The surface that this nanobody covers on its target, an FeS cluster biogenesis domain-containing protein from Paenibacillus, is made of strands and loops, including the C-terminal tail. Leucine, valine and methionine side chains offer nonpolar packing, while arginines and acidic residues offer charged partners. All structures and binding outcomes here are computed predictions, and none comes from an experiment.

Target sequence: MHITFTDSAVDQLKPHLQDGERSLKLLYDTEGCGCVVSGVPALMLVQEGEKDDVRGQGDPFEVLYQPRYEVFFEPKLTIDYSPQRRSFTLKSDNQIYTNELRFMRT

Starting nanobody: EVQLVESGGGLVQPGGSLTLSCAASGFTISNYDMAWYRQAPGKKRELVAYIYSSGETYYMKSVKGRFTISRDNAKNSVYLQMNSLRAEDTAVYYCAAVDYYEAEYYWGQGTLVTVSS

Predicted complex (target, then binder):
Amino acid sequence: MHITFTDSAVDQLKPHLQDGERSLKLLYDTEGCGCVVSGVPALMLVQEGEKDDVRGQGDPFEVLYQPRYEVFFEPKLTIDYSPQRRSFTLKSDNQIYTNELRFMRT
Amino acid sequence: EVQLVESGGGLVQPGGSLTLSCAASGFTISNYDMAWYRQAPGKKRELVAYIYSSGETYYMKSVKGRFTISRDNAKNSVYLQMNSLRAEDTAVYYCAAVDYYEAEYYWGQGTLVTVSS
């Protein structure tokens, strides 16, 4: 899994990552909605990965993810930020996963 | 003025249950994401459960299956049902409202949960 961040997304995320102690994690949770295929992706700021997390390829930021959820995503993803909408987008070359990707801070 | 007031904390035995409540005032929660965080002594605050304005939920791994976050927009309130409590769940629990578009978090004062035999 490879995630590219646009310049606008980098501008929004970089201030939260400057201390070098925190990483980004791509969340995908199918259990919260009670529906097998209707998981909601989100981006979370974490201090440490969990044991089951894998370090994904990312440009410029590495992104942690859980391998059991990788099947729900295409291999190449883009995270963008729209100043007009004030929201993040998770997309691929083929589809938009969401225009309201949450960024969960701690 | 935006205000979040948590209640329902207390002392409970391992395996017991508690329901935390969070009453919001000064705004309506219907367009906000809501969350519960906790902070154990000597530890950093951590996300426990998150509920979108649309109703989708997320849980940290250690509480999944034991805790349930819910929202009642008509009562302007958010709840955390905590079952099968363990000593490691001992913490101050904070309610948070998330203004997604302004990237702003609003925090309650917290309610203490102690799990001890």
């Amino acid at each position: 899994m490879h995630i590219t961040f646009t310049d606008s997304a980098v501008d929004q995320l970089k201030p939260h990552l400057q201390d070098g102690e925190r990483s980004l994690k791509l969340l995908y949770d199918t259990e919260g909605c009670g529906c097998v295929v209707s998981g909601v992706p989100a981006l979370m700021l974490v201090q440490e990965g969990e044991k089951d997390d894998v370090r994904g390829q990312g440009d410029p930021f590495e992104v942690l993810y859980q391998p059991r959820y990788e099947v729900f995503f295409e291999p190449k993803l883009t995270i963008d930020y729209s100043p007009q909408r004030r929201s993040f987008t998770l997309k691929s070359d083929n589809q938009i996963y969401t225009n309201e990707l949450r960024f969960m801070r701690t | 003025e935006v205000q979040l007031v948590e209640s329902g904390g207390g002392l409970v035995q391992p395996g017991g249950s508690l329901t935390l409540s969070c009453a919001a005032s000064g705004f309506t929660i219907s367009n906000y994401d809501m969350a519960w965080y906790r902070q154990a002594p000597g530890k950093k605050r951590e996300l426990v459960a998150y509920i979108y304005s649309s109703g989708e939920t997320y849980y940290m791994k250690s509480v999944k299956g034991r805790f349930t976050i819910s929202r009642d927009n008509a009562k302007n309130s958010v709840y955390l049902q905590m079952n099968s409590l363990r000593a490691e769940d001992t913490a101050v629990y904070y309610c948070a409202a998330v203004d997604y578009y302004e990237a702003e978090y609003y925090w309650g004062q917290g309610t203490l949960v102690t799990v001890s035999s």

Residues are numbered sequentially along each chain, not by an antibody convention. At the outset, the binder's CDR2 tyrosines lie against target L27, V40, R102 and M104, and its CDR3 follows the tail from target E100 to R105. Every change is in the binder, and each candidate is built from and compared with the incumbent, the best design so far.

The first candidate carries Y52Q and E102Q, and predicted binding is much weaker. In the incumbent, binder Y52 rests on target V40, R102 and M104, while binder E102 forms a salt bridge with target R86. Glutamine supplies neither the ring nor the charge. The candidate has no reliable modelled position on the target, so explanations in such cases are inferences from the incumbent's contacts.

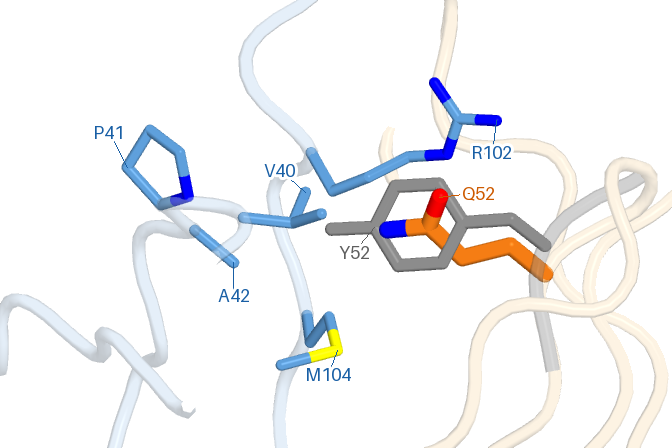
Y52Q near target V40, R102 and M104, with the old side chain gray, the new one orange and target residues blue. Only one of the repeated predictions is pictured each time, with dashes for its possible hydrogen bonds; a bond that most other predictions lack is treated as absent in the text.

Y58E, Y100H and Y101E together weaken predicted binding sharply, leaving no dependable pose. Three tyrosines go at once: binder Y58 touches target L27, binder Y100 hydrogen-bonds to the backbone of target F88 and L101, and binder Y101 lies against target R86 while bonding to target E100.

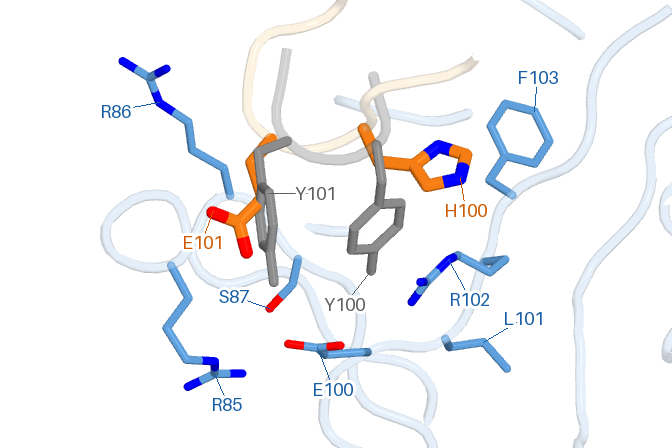
Y100H and Y101E overlaid on the incumbent's pose, near target R86, E100 and L101.

With Y101E, E104K and Y105R, predicted binding is far weaker and the placement uncertain. Repulsion is plausible, since glutamate replaces a hydrogen-bond partner of target E100, and two positive side chains arrive near target R105, against which binder Y105 had packed.

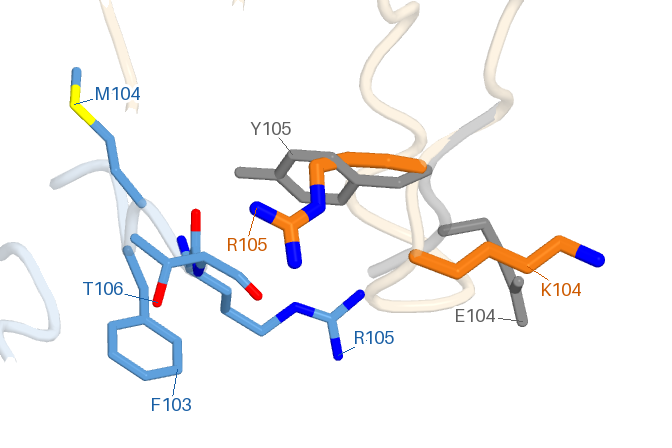
Y105R and E104K set on the incumbent's pose, beside target M104 and R105.

Combining Y52L, Y100F and Y101E also gives much weaker predicted binding, with no settled pose. Leucine and phenylalanine preserve nonpolar character, but the former lacks a flat face for target R102 and the latter has no hydroxyl to offer the target backbone.

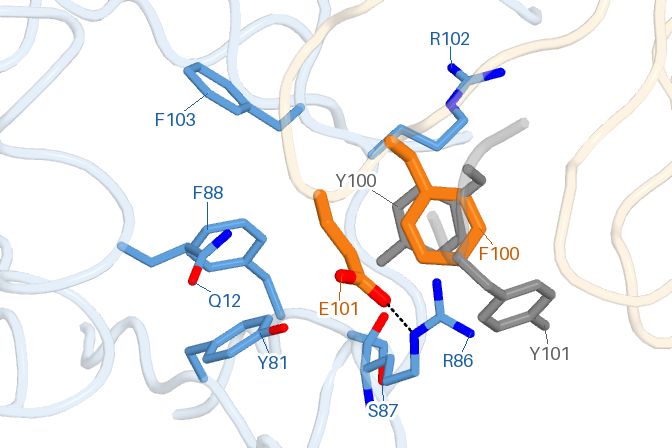
Y100F and Y101E with target R86, F88 and R102.

The pair Y100F and E104K weakens predicted binding greatly, and the complex is poorly defined. Binder E104 only grazes target R105, which casts suspicion on the lost hydroxyl of binder Y100, although the charge reversal could also contribute.

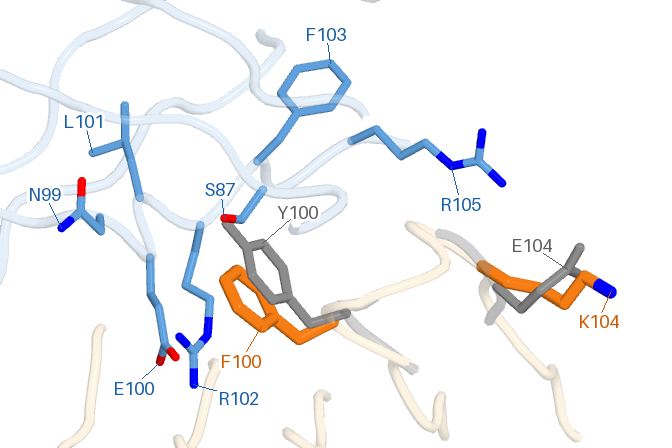
Y100F and E104K among target L101, R102 and R105.

For Y100G, Y101W and Y105H, predicted binding is again far weaker, without a trustworthy pose. Glycine removes the ring that lay against target S87, E100, L101 and R102 and may loosen CDR3. A larger ring next door does not rescue the combination.

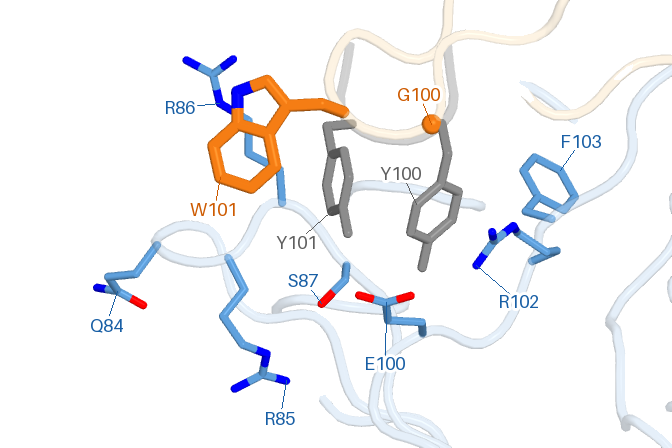
Y100G and Y101W superimposed on the incumbent's pose, near target R86, S87 and E100.

Y100M, Y101F and E104H yield much weaker predicted binding and no clear placement. Methionine and phenylalanine can still pack, but neither can reproduce a tyrosine's side-chain hydrogen bonds, which may matter around target F88 and E100.

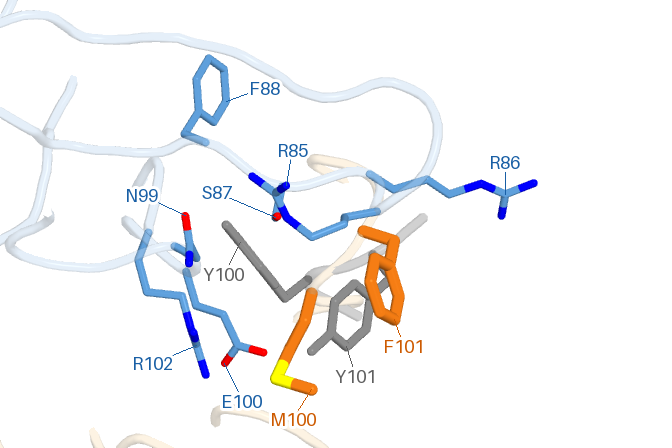
Y100M and Y101F placed on the incumbent's pose, with target R86, F88 and E100.

When Y52T, Y58L and Y100I are introduced, predicted binding weakens steeply and the pose becomes unreliable. Smaller, branched side chains probably cannot span the surface that the rings covered, including target L27, V40 and R102.

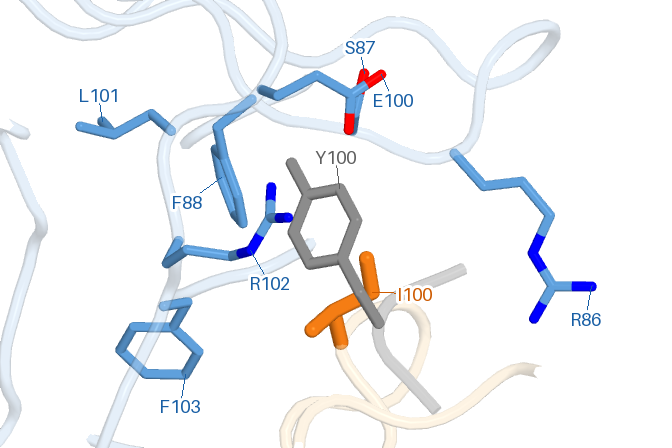
Y100I beside target F88, L101 and R102.

A candidate with D33E, T57Q and Y100E is predicted to bind far more weakly, in no definite orientation. In CDR1, binder D33 pairs with target R102, and lengthening it may spoil that geometry. Binder T57 had bonded to the backbone of target G32, and the acid replacing binder Y100 would lie near target E100.

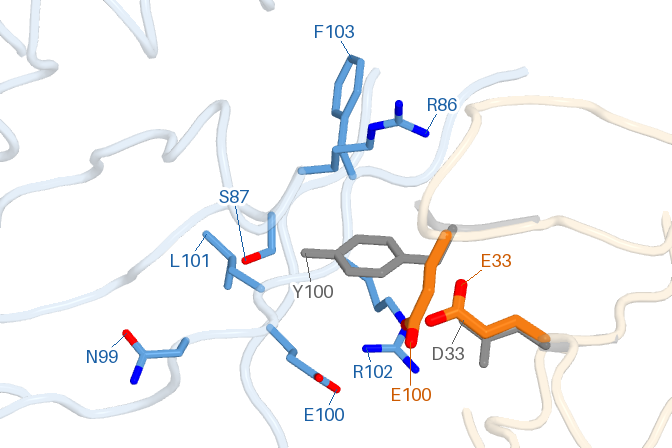
Y100E and D33E overlaid on the incumbent's pose, near target E100 and R102.

Y100F, Y101E and Y105F make predicted binding much weaker, and no firm pose emerges. All three original tyrosines make hydrogen bonds, binder Y105 to the backbone of target R105. Keeping two of the rings is not enough in this combination.

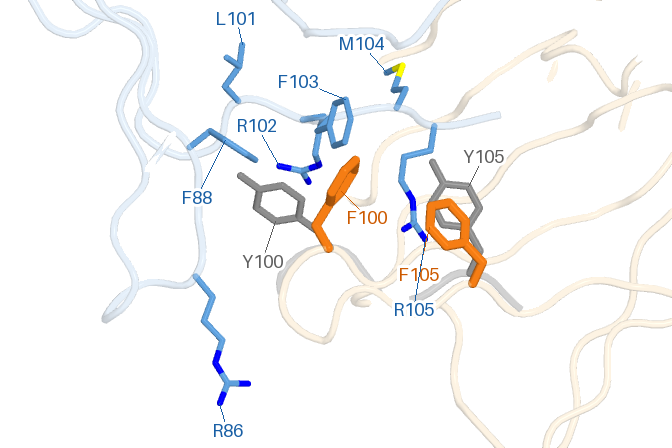
Y100F and Y105F set on the incumbent's pose, along target L101 to R105.

With D33W and Y58E, predicted binding is far weaker and the arrangement unresolved, even though CDR3 is intact. Tryptophan forfeits the salt bridge to target R102, while glutamate brings a charge to nonpolar target L27.

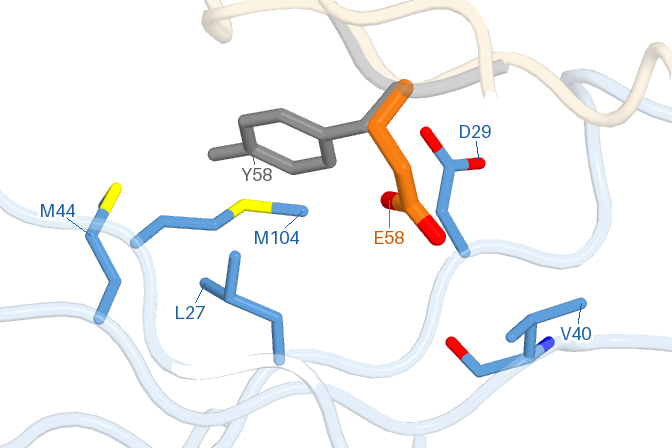
Y58E superimposed on the incumbent's pose, near target L27, D29 and M44.

T57N, Y101R and A103R give stronger predicted binding, and this candidate becomes the incumbent. Binder R101 still lies against target R86, but now forms a salt bridge with target E100 and a hydrogen bond to the backbone of target R85. Binder R103 gives up alanine's backbone bond to target R105 and reaches target F103 and the helical Q12, hydrogen-bonding to the latter.

The long arginines seem to outweigh several losses, though no change is tested alone. Binder N57 makes no lasting contact, and binder Y100 trades its contact with target S87 and both bonds to the target backbone for a hydrogen bond to target E100.

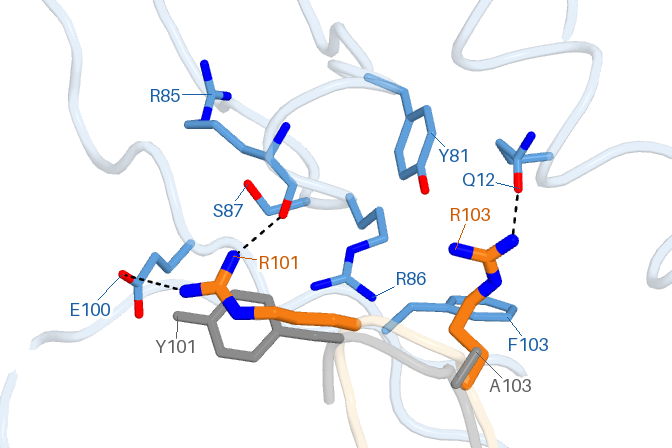
Y101R and A103R with target Q12, R85, R86, E100 and F103.

On this background, Y52E, Y100F and R103A leave predicted binding much weaker, with no credible pose. Alanine cannot reach target Q12, phenylalanine lacks the hydroxyl for target E100, and glutamate is probably a poor substitute for a ring against target M104.

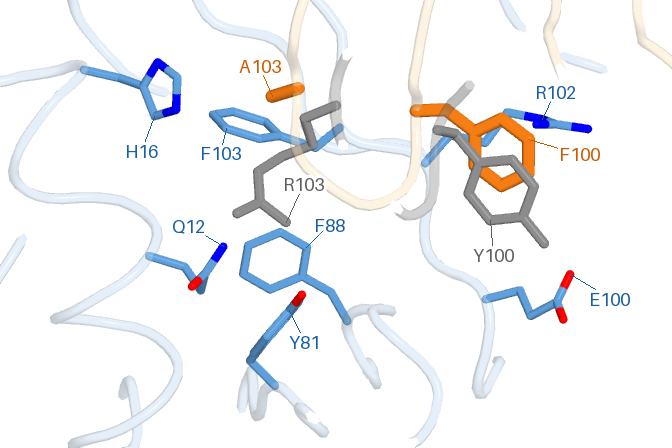
R103A and Y100F near target Q12, E100 and F103.

Predicted binding is stronger with N57F and Y105W, and both are carried forward. Where asparagine was idle, binder F57 lies against target E31 and G32 and makes a main-chain hydrogen bond with the backbone of E31. Its ring may steady the two backbones together. Binder W105 stays against target R105 without tyrosine's hydrogen bond, and binder K64 loses its salt bridge to target E31. The new contacts point to position 57, but either change could be responsible.

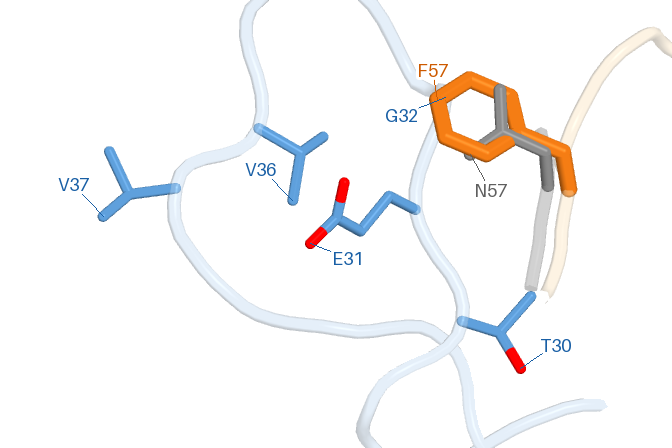
N57F beside target T30, E31 and G32.

E56Q with Y58L weakens predicted binding. Binder position 56 touches target V40 either way. In the incumbent, however, binder Y58 spans target L27, D29, M44 and M104, and leucine retains only M104. Binder M60 picks up target M44, but binder L47 and F57 lose their packing against target M104 and E31, respectively. Reduced coverage is the likely cost.

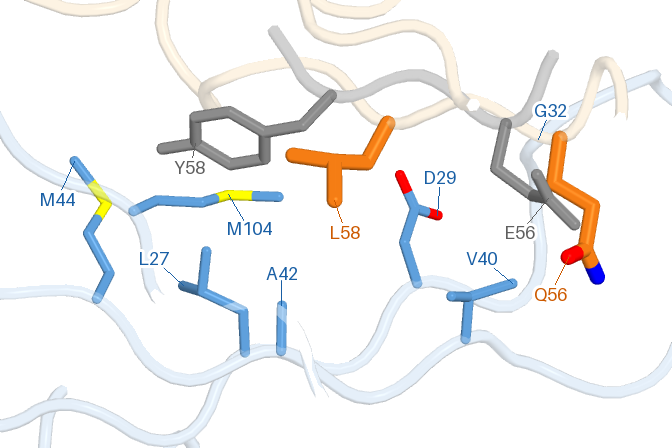
Y58L and E56Q with target L27, V40, M44 and M104.

Y52D and Y100Q produce much weaker predicted binding. Binder D52 gains a salt bridge to target R102 but leaves target M104, and binder Q100 finds the backbone of target F103. Meanwhile binder R101 loses its bonds to target R85 and E100, and binder W105 touches target M104 as binder L47 leaves it. The new polar contacts apparently do not repay the lost rings and disturbed neighbours.

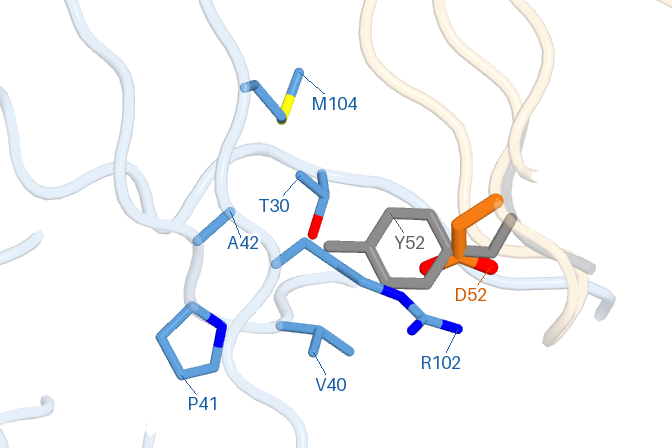
Y52D near target V40, R102 and M104.

With Y52R, F57W and Y58I, predicted binding is far weaker, and the nanobody shifts. Binder R52 sits close to the like charge of target R102, and binder W57 only brushes target E31 and G32. Binder I58 moves to target V40 and R102, leaving binder Y59 to cover target L27, M44 and M104, while binder K64 loses its salt bridge to target D29. Repulsion and altered shape may both contribute.

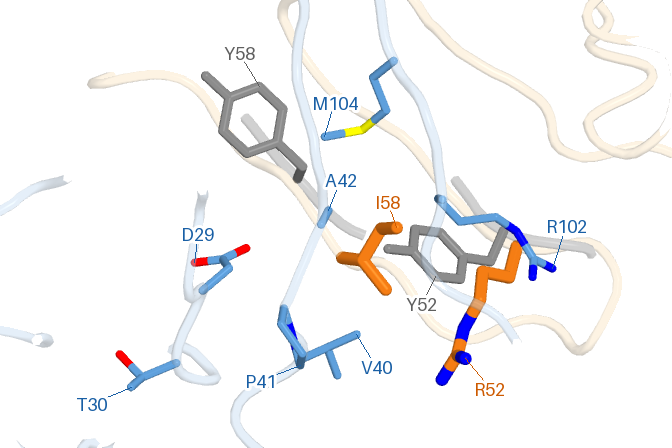
Y58I and Y52R among target D29, V40, R102 and M104.

The best design overall differs from the start by T57F, Y101R, A103R and Y105W. Its predicted binding is stronger than that of the starting nanobody, and its interface is modelled with moderate confidence.

Final nanobody: EVQLVESGGGLVQPGGSLTLSCAASGFTISNYDMAWYRQAPGKKRELVAYIYSSGEFYYMKSVKGRFTISRDNAKNSVYLQMNSLRAEDTAVYYCAAVDYREREWYWGQGTLVTVSS

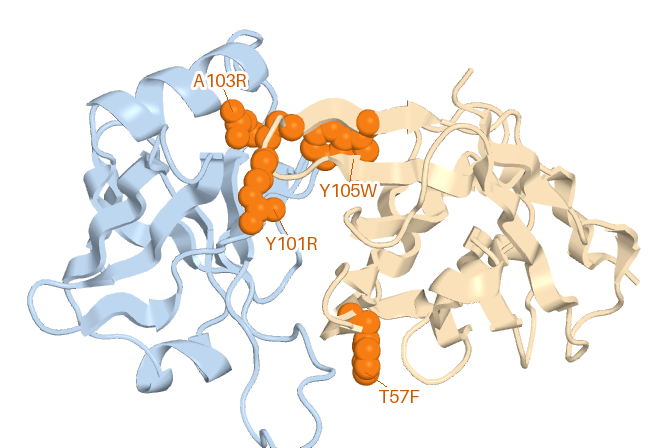
The whole final complex, with the target pale blue, the binder pale orange and side chains that differ from the start as orange spheres.

For this target, the predictions favor an aromatic CDR2. Binder Y50, Y52 and Y58 gather around target M104, with Y58 extending to target L27 and M44, while binder F57 lies on the loop at target E31 and G32. They also favor charges matched locally: binder D33 with target R102, binder K64 with target D29, binder R101 with target E100, and binder E102 with target R86. The rest of the preferred CDR3 has tyrosine at 100, an arginine at 103 long enough to reach target Q12, and a large aromatic at 105 against target R105.

The predictions disfavor replacing binder Y52, Y58 or Y100, since every candidate that does so fares worse, even with phenylalanine at 100. They also argue against an acid at binder position 101 or added positive charge beside target R102 or R105. Because the changes always come in groups, these preferences are firmer for the combinations than for any single residue.